Interviewer: The target is a response regulatory domain-containing protein: MSIVQIIRVALIDDHDLLRGELCKCLESFGFQTIFEAENGKVALAKMEKCDTMPDVCILDVNMPVMNGIETAKFIKEKYPMIKILGFSINDDESDVLRMLQSGIDGYILKGADPDELKAALHVLYNGGRYFSPGVKEMAEQYFRDVH

The starting antibody Fv, numbered sequentially along each chain, is: VH: EVQLVQSGAEVKKPGASVKVSCKASGYTFTDKNMYWVRQAPGQGLEWIGEIQPYNGKANFNEKFKSRATLTVDTSTSTAYLELSSLRSEDTAVYYCARGLGLSYWGQGTLVTVSS VL: DIQMTQSPSSLSASVGDRVTITCKASQNIIFFLAWFQQKPGKAPKGLIYSADELASGVPSRFSGSGSGTDFTLTISSLQPEDFATYYCQQYLPSPLTFGQGTKVEIK

Backbone model:
Amino acid sequence: MSIVQIIRVALIDDHDLLRGELCKCLESFGFQTIFEAENGKVALAKMEKCDTMPDVCILDVNMPVMNGIETAKFIKEKYPMIKILGFSINDDESDVLRMLQSGIDGYILKGADPDELKAALHVLYNGGRYFSPGVKEMAEQYFRDVH
Amino acid sequence: EVQLVQSGAEVKKPGASVKVSCKASGYTFTDKNMYWVRQAPGQGLEWIGEIQPYNGKANFNEKFKSRATLTVDTSTSTAYLELSSLRSEDTAVYYCARGLGLSYWGQGTLVTVSS
Amino acid sequence: DIQMTQSPSSLSASVGDRVTITCKASQNIIFFLAWFQQKPGKAPKGLIYSADELASGVPSRFSGSGSGTDFTLTISSLQPEDFATYYCQQYLPSPLTFGQGTKVEIK
């Protein structure tokens, strides 16, 4: 019997309408959304309770209660199986660097082509790293220095 | 339902080692970290360390780092604490606990160290 | 290390009373605080995590509040089965640290 690998995602973003649109987009690409959350506190509570863990978390940087940088650090420490894709409006060097230091596996800009999001999720699922062109050089420099 | 079932009580002499087991059921063992906590008679709770069953990585309270070993066997969904060079002040109930905020606890294992 | 200080260390109350226990962290722990109940000879039982999230199966008379450094556990109407020692615990950074406990006794 043929087995199709369905990539499970969680979507963590404080913008309700954007989050809803992304969920529909992800479904149309064949991804399964395990949960949505409006901030890191809600996300961590849902991770603790969920029966099936997400393979990849799409994680906004700026959120109330618990921001994306704090959330990424905690996920990597407590749920090391989960890959993290940073997802943000901006390519501000400080935010990107802090997210990289938090242990994210990729970073994509919110204005990216939907096919870029699809490709990034597949890369992360398979153990790779993905960075939008606007942040790629910064990310490559970071990993060069850490190694 | 989540269950953590620990091995039975132990009596040890100073200088010996003890290995406490914690068998998990009711969830995917590799999805949540496992924590070890002890409680000496009449005392509060003390964190010993934690282990990530997913990758086998452990992190320890510095107080125990030189004497404690945390391991997992994912094929049996079992976590182990080994504590060596036992002293009388190591007499305590040893607990395993799972997950964020230590929401689920084993029943405890009394380890008595006496000459 | 983050020190967790509970107040009071013990209290006496009657069935039906509202009981409040406080926990203070030496550093900002955001909302990474849990509360446990422990009865003599028993393992601790989780009550609250993330400062205010009620654990599964815990009666609604228990509630938690606070963020940052100051946290509160409230039992709205004390029941006979609530006589126990209560601990707070932070889980933001290692080492995980516990408060010293608050013993709740019946008058």

Designer: Every structure and binding effect here is computed rather than measured.

Interviewer: Is the heavy-chain Leu100→Lys variant predicted to bind worse than the start?

Designer: Yes, far worse. This CDR-H3 leucine rests against target Glu48 and Phe74, its backbone hydrogen-bonding to Glu48. With lysine, no reliable complex emerges. A positive charge may be unwelcome between the hydrophobic Phe74 and target Lys78.

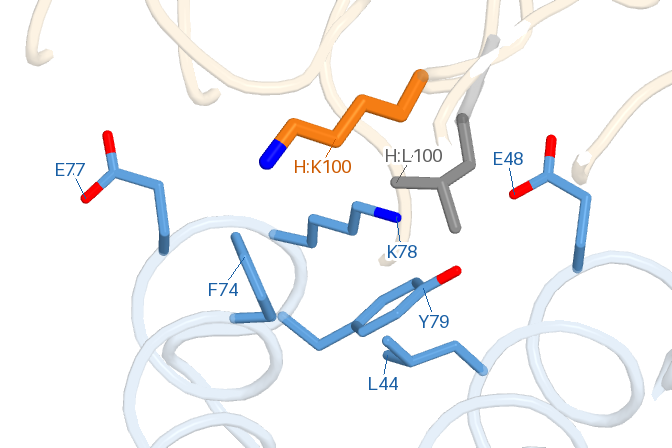
Heavy-chain Leu100→Lys, old side chain gray and new orange, with target Glu48, Phe74 and Lys78 in blue. These views use one predicted model apiece and draw its polar contacts as dashes; the text follows the consensus of the predictions, so the two can differ.

Interviewer: Would heavy-chain Leu100→Pro be a gain or a loss?

Designer: A predicted gain, so it becomes the running best. Proline trades the contacts with target Glu48 for a seat against Phe74, Lys78 and Tyr79, which plausibly suits its compact, nonpolar ring. Heavy-chain Arg98 loses its salt bridge to Glu48, but heavy-chain Lys32 now touches target Met53 and hydrogen-bonds to the target backbone at Met47 and Cys50.

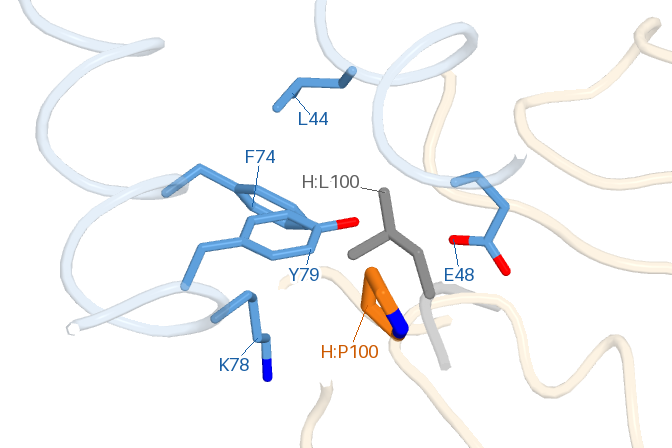
Heavy-chain Leu100→Pro with target Glu48, Phe74, Lys78 and Tyr79.

Interviewer: Is heavy-chain Tyr54→Ser + light-chain Tyr91→Leu beneficial, detrimental or neutral?

Designer: Strongly detrimental, by prediction. Heavy-chain Tyr54 covers target Pro80 and Met81, while light-chain Tyr91 meets target Phe74. The variant cannot be placed with confidence. Losing aromatic packing is a likely cause, though either mutation could be responsible.

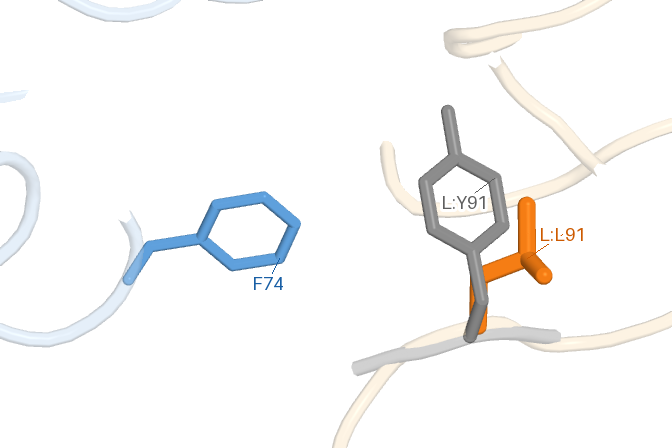
Light-chain Tyr91→Leu, laid onto the earlier pose, with target Phe74.

Interviewer: Does heavy-chain Asn55→Val + light-chain Ser50→Trp raise, lower or preserve binding?

Designer: It lowers predicted binding. Both original residues only graze the target. Valine now leans on target Pro80, and tryptophan spreads across target Lys41, Leu44, Ala45 and Phe74, its backbone hydrogen-bonding to Lys41. These added contacts don't explain the decline.

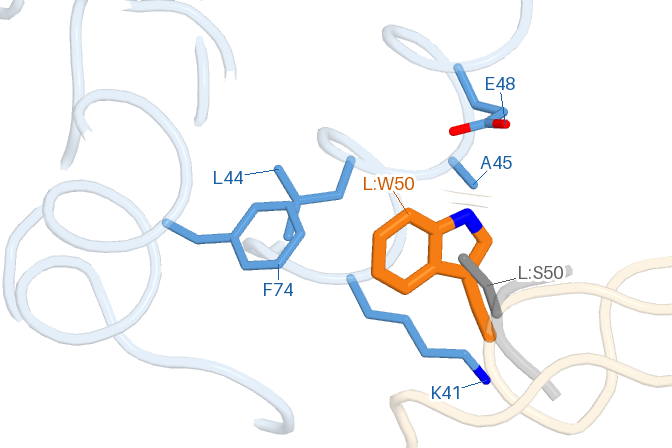
Light-chain Ser50→Trp with target Lys41, Leu44, Ala45 and Phe74.

Interviewer: Is the light-chain Tyr49→His variant worse than the running best?

Designer: No, it is predicted to be about equivalent, and tyrosine stays. Either ring at this framework position lies against target Ala45, Glu48 and Lys49. A new salt bridge from light-chain Glu53 to target Lys41 brings no evident advantage.

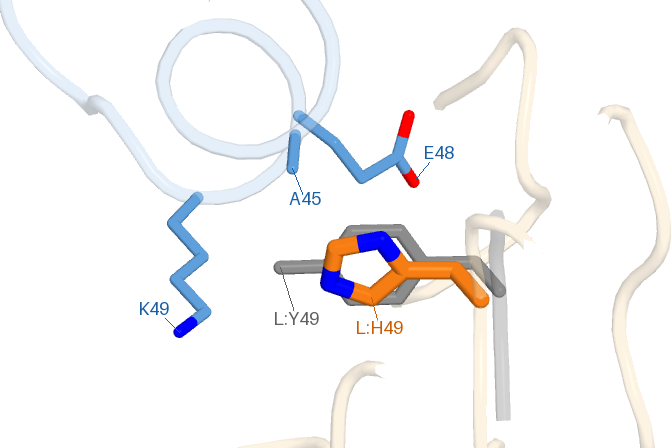
Light-chain Tyr49→His with target Ala45, Glu48 and Lys49.

Interviewer: Would heavy-chain Asn33→Phe + light-chain Tyr49→Lys be a gain or a loss?

Designer: A large predicted loss, with no dependable pose. Asn33, in CDR-H1, skims target Glu77, Lys78 and Pro80, where phenylalanine may not fit. The light-chain mutation replaces a packed ring with a positive charge near target Lys49. Crowding, repulsion or both could be at work.

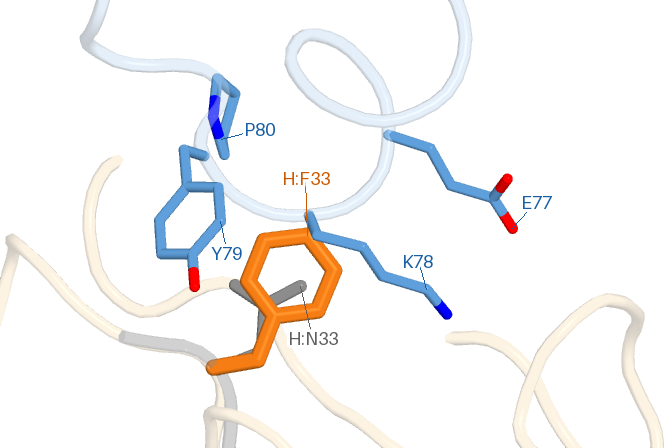
Heavy-chain Asn33→Phe, laid onto the earlier pose, with target Glu77, Lys78 and Pro80.

Interviewer: How would you label heavy-chain Asp31→Gln + Gly99→Met: beneficial, detrimental or neutral?

Designer: Severely detrimental in the prediction. Gln31 keeps touching target Met53 and adds Met81, and light-chain Leu92 reaches target Phe74, but Met99 finds no steady partner. Heavy-chain Lys32, Arg98 and Ser103 all lose hydrogen bonds to target Glu48. Replacing glycine may distort CDR-H3, although its effect isn't isolated.

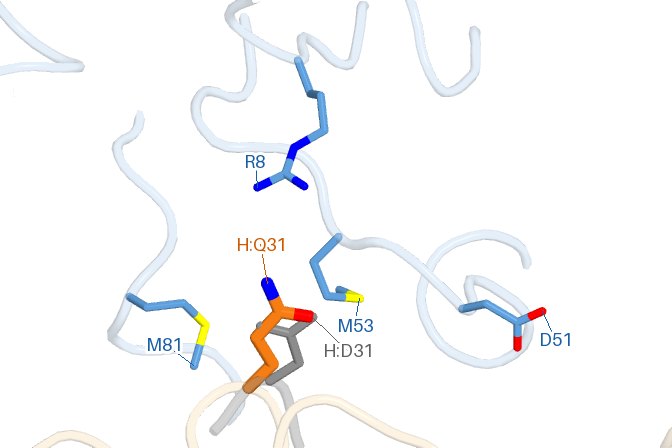
Heavy-chain Asp31→Gln with target Asp51, Met53 and Met81.

Interviewer: Does heavy-chain Asn55→Gln + light-chain Leu54→Gln raise, lower or preserve binding?

Designer: It roughly preserves computed binding, and neither mutation is kept. Heavy-chain Gln55 makes fuller contact with target Pro80, but heavy-chain Tyr54 loses its hold there, and heavy-chain Gln52 loses its hydrogen bond to target Glu77's backbone. These changes may cancel. Light-chain position 54, previously without steady contact, merely brushes target Lys49.

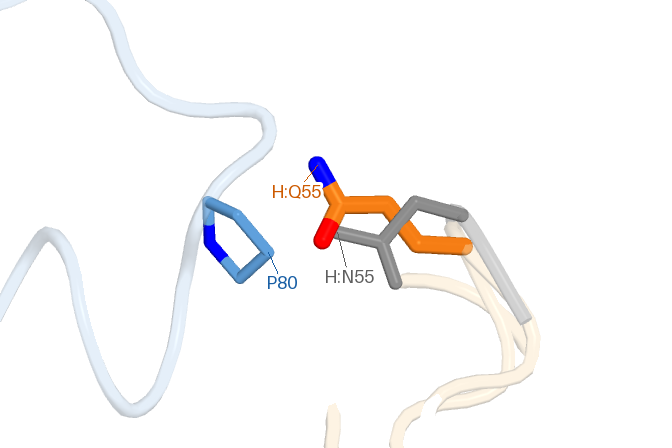
Heavy-chain Asn55→Gln with target Pro80.

Interviewer: Is heavy-chain Glu50→Trp + light-chain Phe31→Trp worse than the running best?

Designer: Yes, it is predicted to be far worse, and its placement is uncertain. Glu50, in CDR-H2, forms a salt bridge with target Lys78 that tryptophan cannot make. Phe31, in CDR-L1, fits against target Lys41 and Met66, where a larger ring may be cramped. Either could account for the drop.

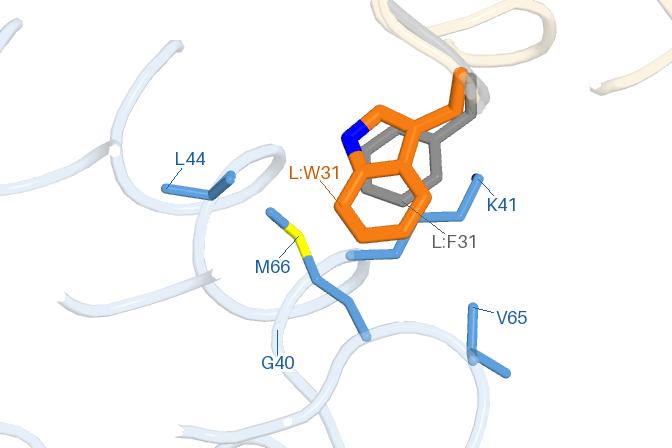
Light-chain Phe31→Trp, laid onto the earlier pose, with target Lys41, Val65 and Met66.

Interviewer: Would heavy-chain Pro100→Ala + light-chain Ser50→Asn be a gain or a loss?

Designer: Neither, by prediction, so proline and serine stay. Alanine retains target Phe74 and Lys78, drops Tyr79 and restores the backbone hydrogen bond to Glu48. Heavy-chain Arg98 regains its salt bridge, while heavy-chain Lys32 loses hydrogen bonds to the target backbone, apparently an even trade. The light-chain asparagine, like serine, scarcely reaches the target.

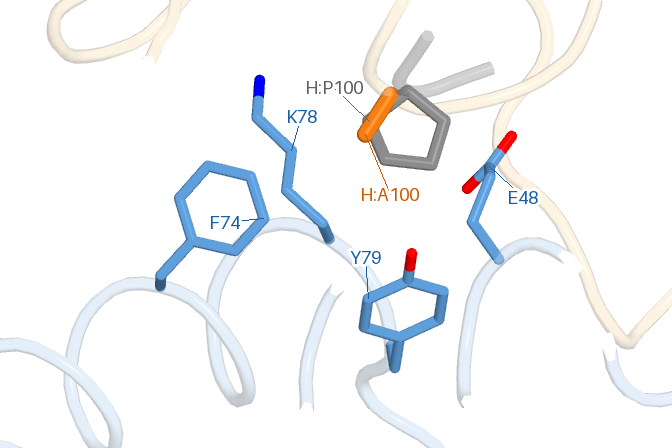
Heavy-chain Pro100→Ala with target Glu48, Phe74, Lys78 and Tyr79.

Interviewer: Is heavy-chain Asp31→Met + light-chain Tyr91→Trp beneficial, detrimental or neutral?

Designer: Detrimental, as modelled. Methionine extends beyond target Met53 to Met81 and Ile82, and tryptophan still meets target Phe74, but light-chain Tyr49 loses contact with target Ala45. The extra bulk may shift the fit, though neither mutation can be blamed alone.

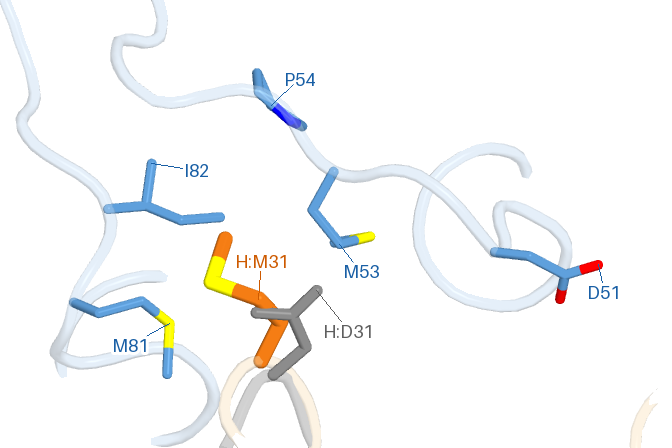
Heavy-chain Asp31→Met with target Met53, Met81 and Ile82.

Interviewer: Does heavy-chain Ser103→Thr + light-chain Leu92→Tyr raise, lower or preserve binding?

Designer: It raises predicted binding, and both mutations join the running best. In CDR-L3, Leu92 has no lasting contact, whereas tyrosine lies against target Phe74, Glu77 and Lys78. Heavy-chain Pro100 also gains contact with target Glu48. Against that, threonine gives up serine's hydrogen bond to Glu48, heavy-chain Lys32 and Arg98 shed bonds to the target backbone, and heavy-chain Glu50 nears the similarly charged Glu77. The new packing may outweigh those costs, but the credit belongs to the pair.

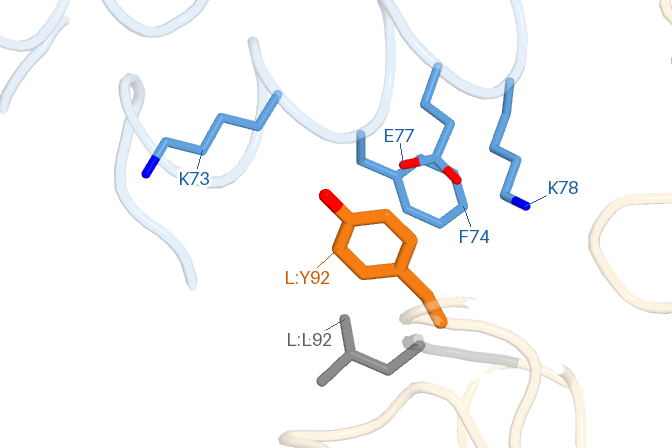
Light-chain Leu92→Tyr with target Phe74, Glu77 and Lys78.

Interviewer: Is heavy-chain Gly101→Ser + light-chain Tyr49→Ile worse than the running best?

Designer: No, predicted binding is about the same, and neither is adopted. Serine keeps glycine's backbone hydrogen bond to target Glu48 and adds one from its hydroxyl. That may offset light-chain losses: isoleucine still touches target Ala45 but lacks tyrosine's hydrogen bond there and its reach to Glu48 and Lys49, and light-chain Ser50 loses its backbone bond to target Lys41.

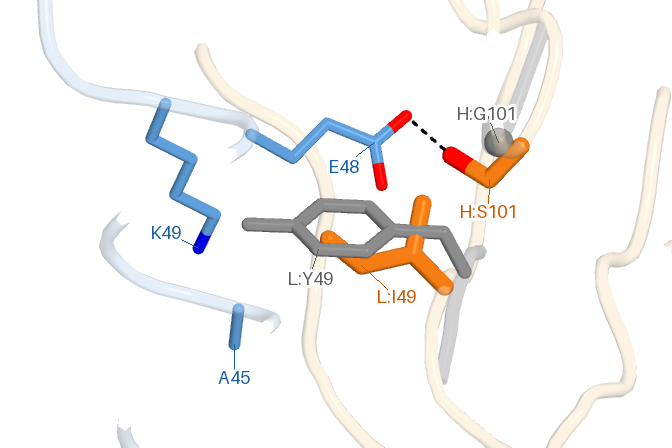
Heavy-chain Gly101→Ser + light-chain Tyr49→Ile with target Ala45, Glu48 and Lys49.

Interviewer: Would heavy-chain Gln52→His + Gly101→Ala be a gain or a loss?

Designer: A computed gain, and both are carried forward. Histidine stays against target Pro80 but hydrogen-bonds to the target backbone at Lys78 instead of Glu77. Alanine keeps the backbone bond to target Glu48 and takes over packing there from heavy-chain Pro100, while heavy-chain Asp31 picks up target Met81. Either mutation may make the fit snugger.

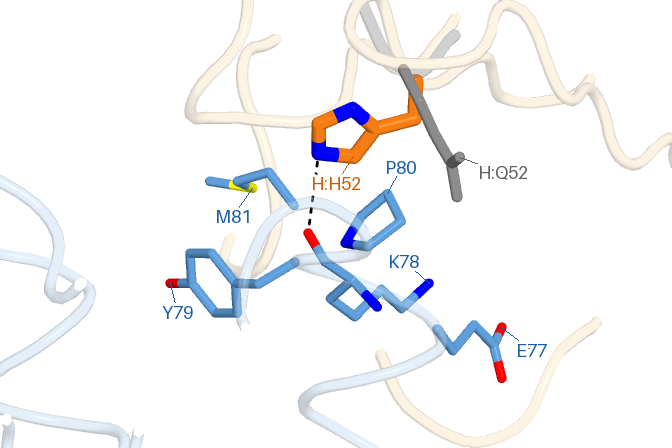
Heavy-chain Gln52→His with target Glu77, Lys78 and Pro80.

Interviewer: Is heavy-chain Asp31→Asn beneficial, detrimental or neutral?

Designer: Neutral in the prediction, so aspartate stays. Asparagine remains against target Met53 and exchanges contact with Met81 for a hydrogen bond to target Asp51's backbone. The negative charge seems dispensable here.

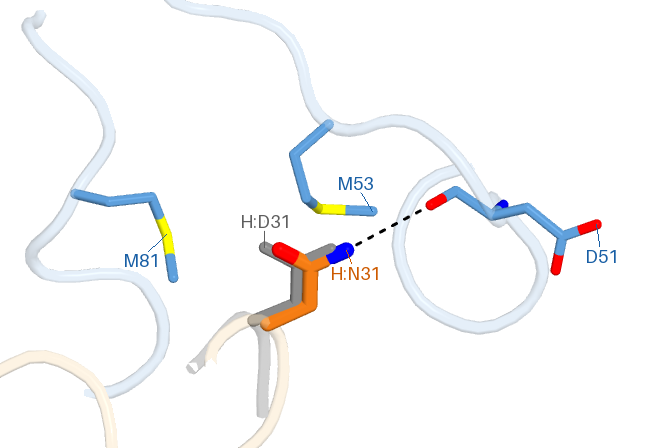
Heavy-chain Asp31→Asn with target Asp51, Met53 and Met81.

Interviewer: Which design is best overall?

Designer: The one with heavy-chain Gln52→His + Leu100→Pro + Gly101→Ala + Ser103→Thr and light-chain Leu92→Tyr. It is predicted to bind far better than the start, with a confidently modelled interface.

Its sequence is: VH: EVQLVQSGAEVKKPGASVKVSCKASGYTFTDKNMYWVRQAPGQGLEWIGEIHPYNGKANFNEKFKSRATLTVDTSTSTAYLELSSLRSEDTAVYYCARGPALTYWGQGTLVTVSS VL: DIQMTQSPSSLSASVGDRVTITCKASQNIIFFLAWFQQKPGKAPKGLIYSADELASGVPSRFSGSGSGTDFTLTISSLQPEDFATYYCQQYYPSPLTFGQGTKVEIK

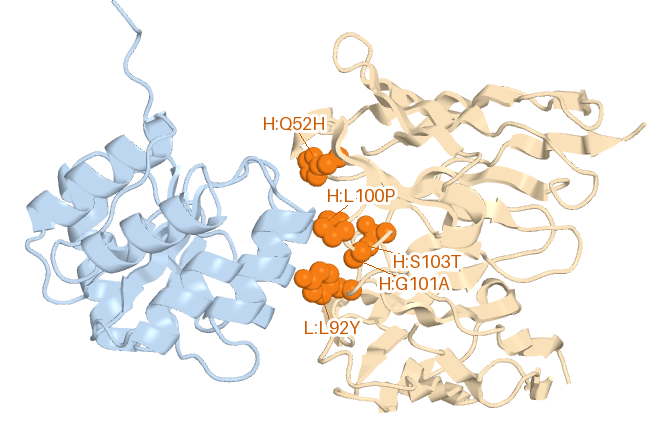
The whole final complex, target pale blue and binder pale orange, with side chains that differ from the start as orange spheres.

Interviewer: What does this target want from a binder?

Designer: The predictions favor surrounding target Phe74 with light-chain aromatics at 32, 91 and 92 and a compact, nonpolar residue at heavy-chain 100. Target Lys78 takes a salt bridge from heavy-chain Glu50, a hydrogen bond from heavy-chain Tyr35 and, at its backbone, another from heavy-chain His52. Target Glu48 is held by heavy-chain Lys32 and a small residue at heavy-chain 101.

Around that core, the favored design has heavy-chain Tyr54 over target Pro80 and Met81, and light-chain Phe31 and Asp52 giving target Lys41 packing and an opposite charge. Light-chain 49 and heavy-chain 31 tolerate conservative changes.

The predictions argue most directly against lysine at heavy-chain 100. Paired mutations also suggest avoiding bulk at heavy-chain 33 and 99 or light-chain 50, and keeping heavy-chain Glu50 and the established aromatics. Extra contact alone does not ensure better predicted binding.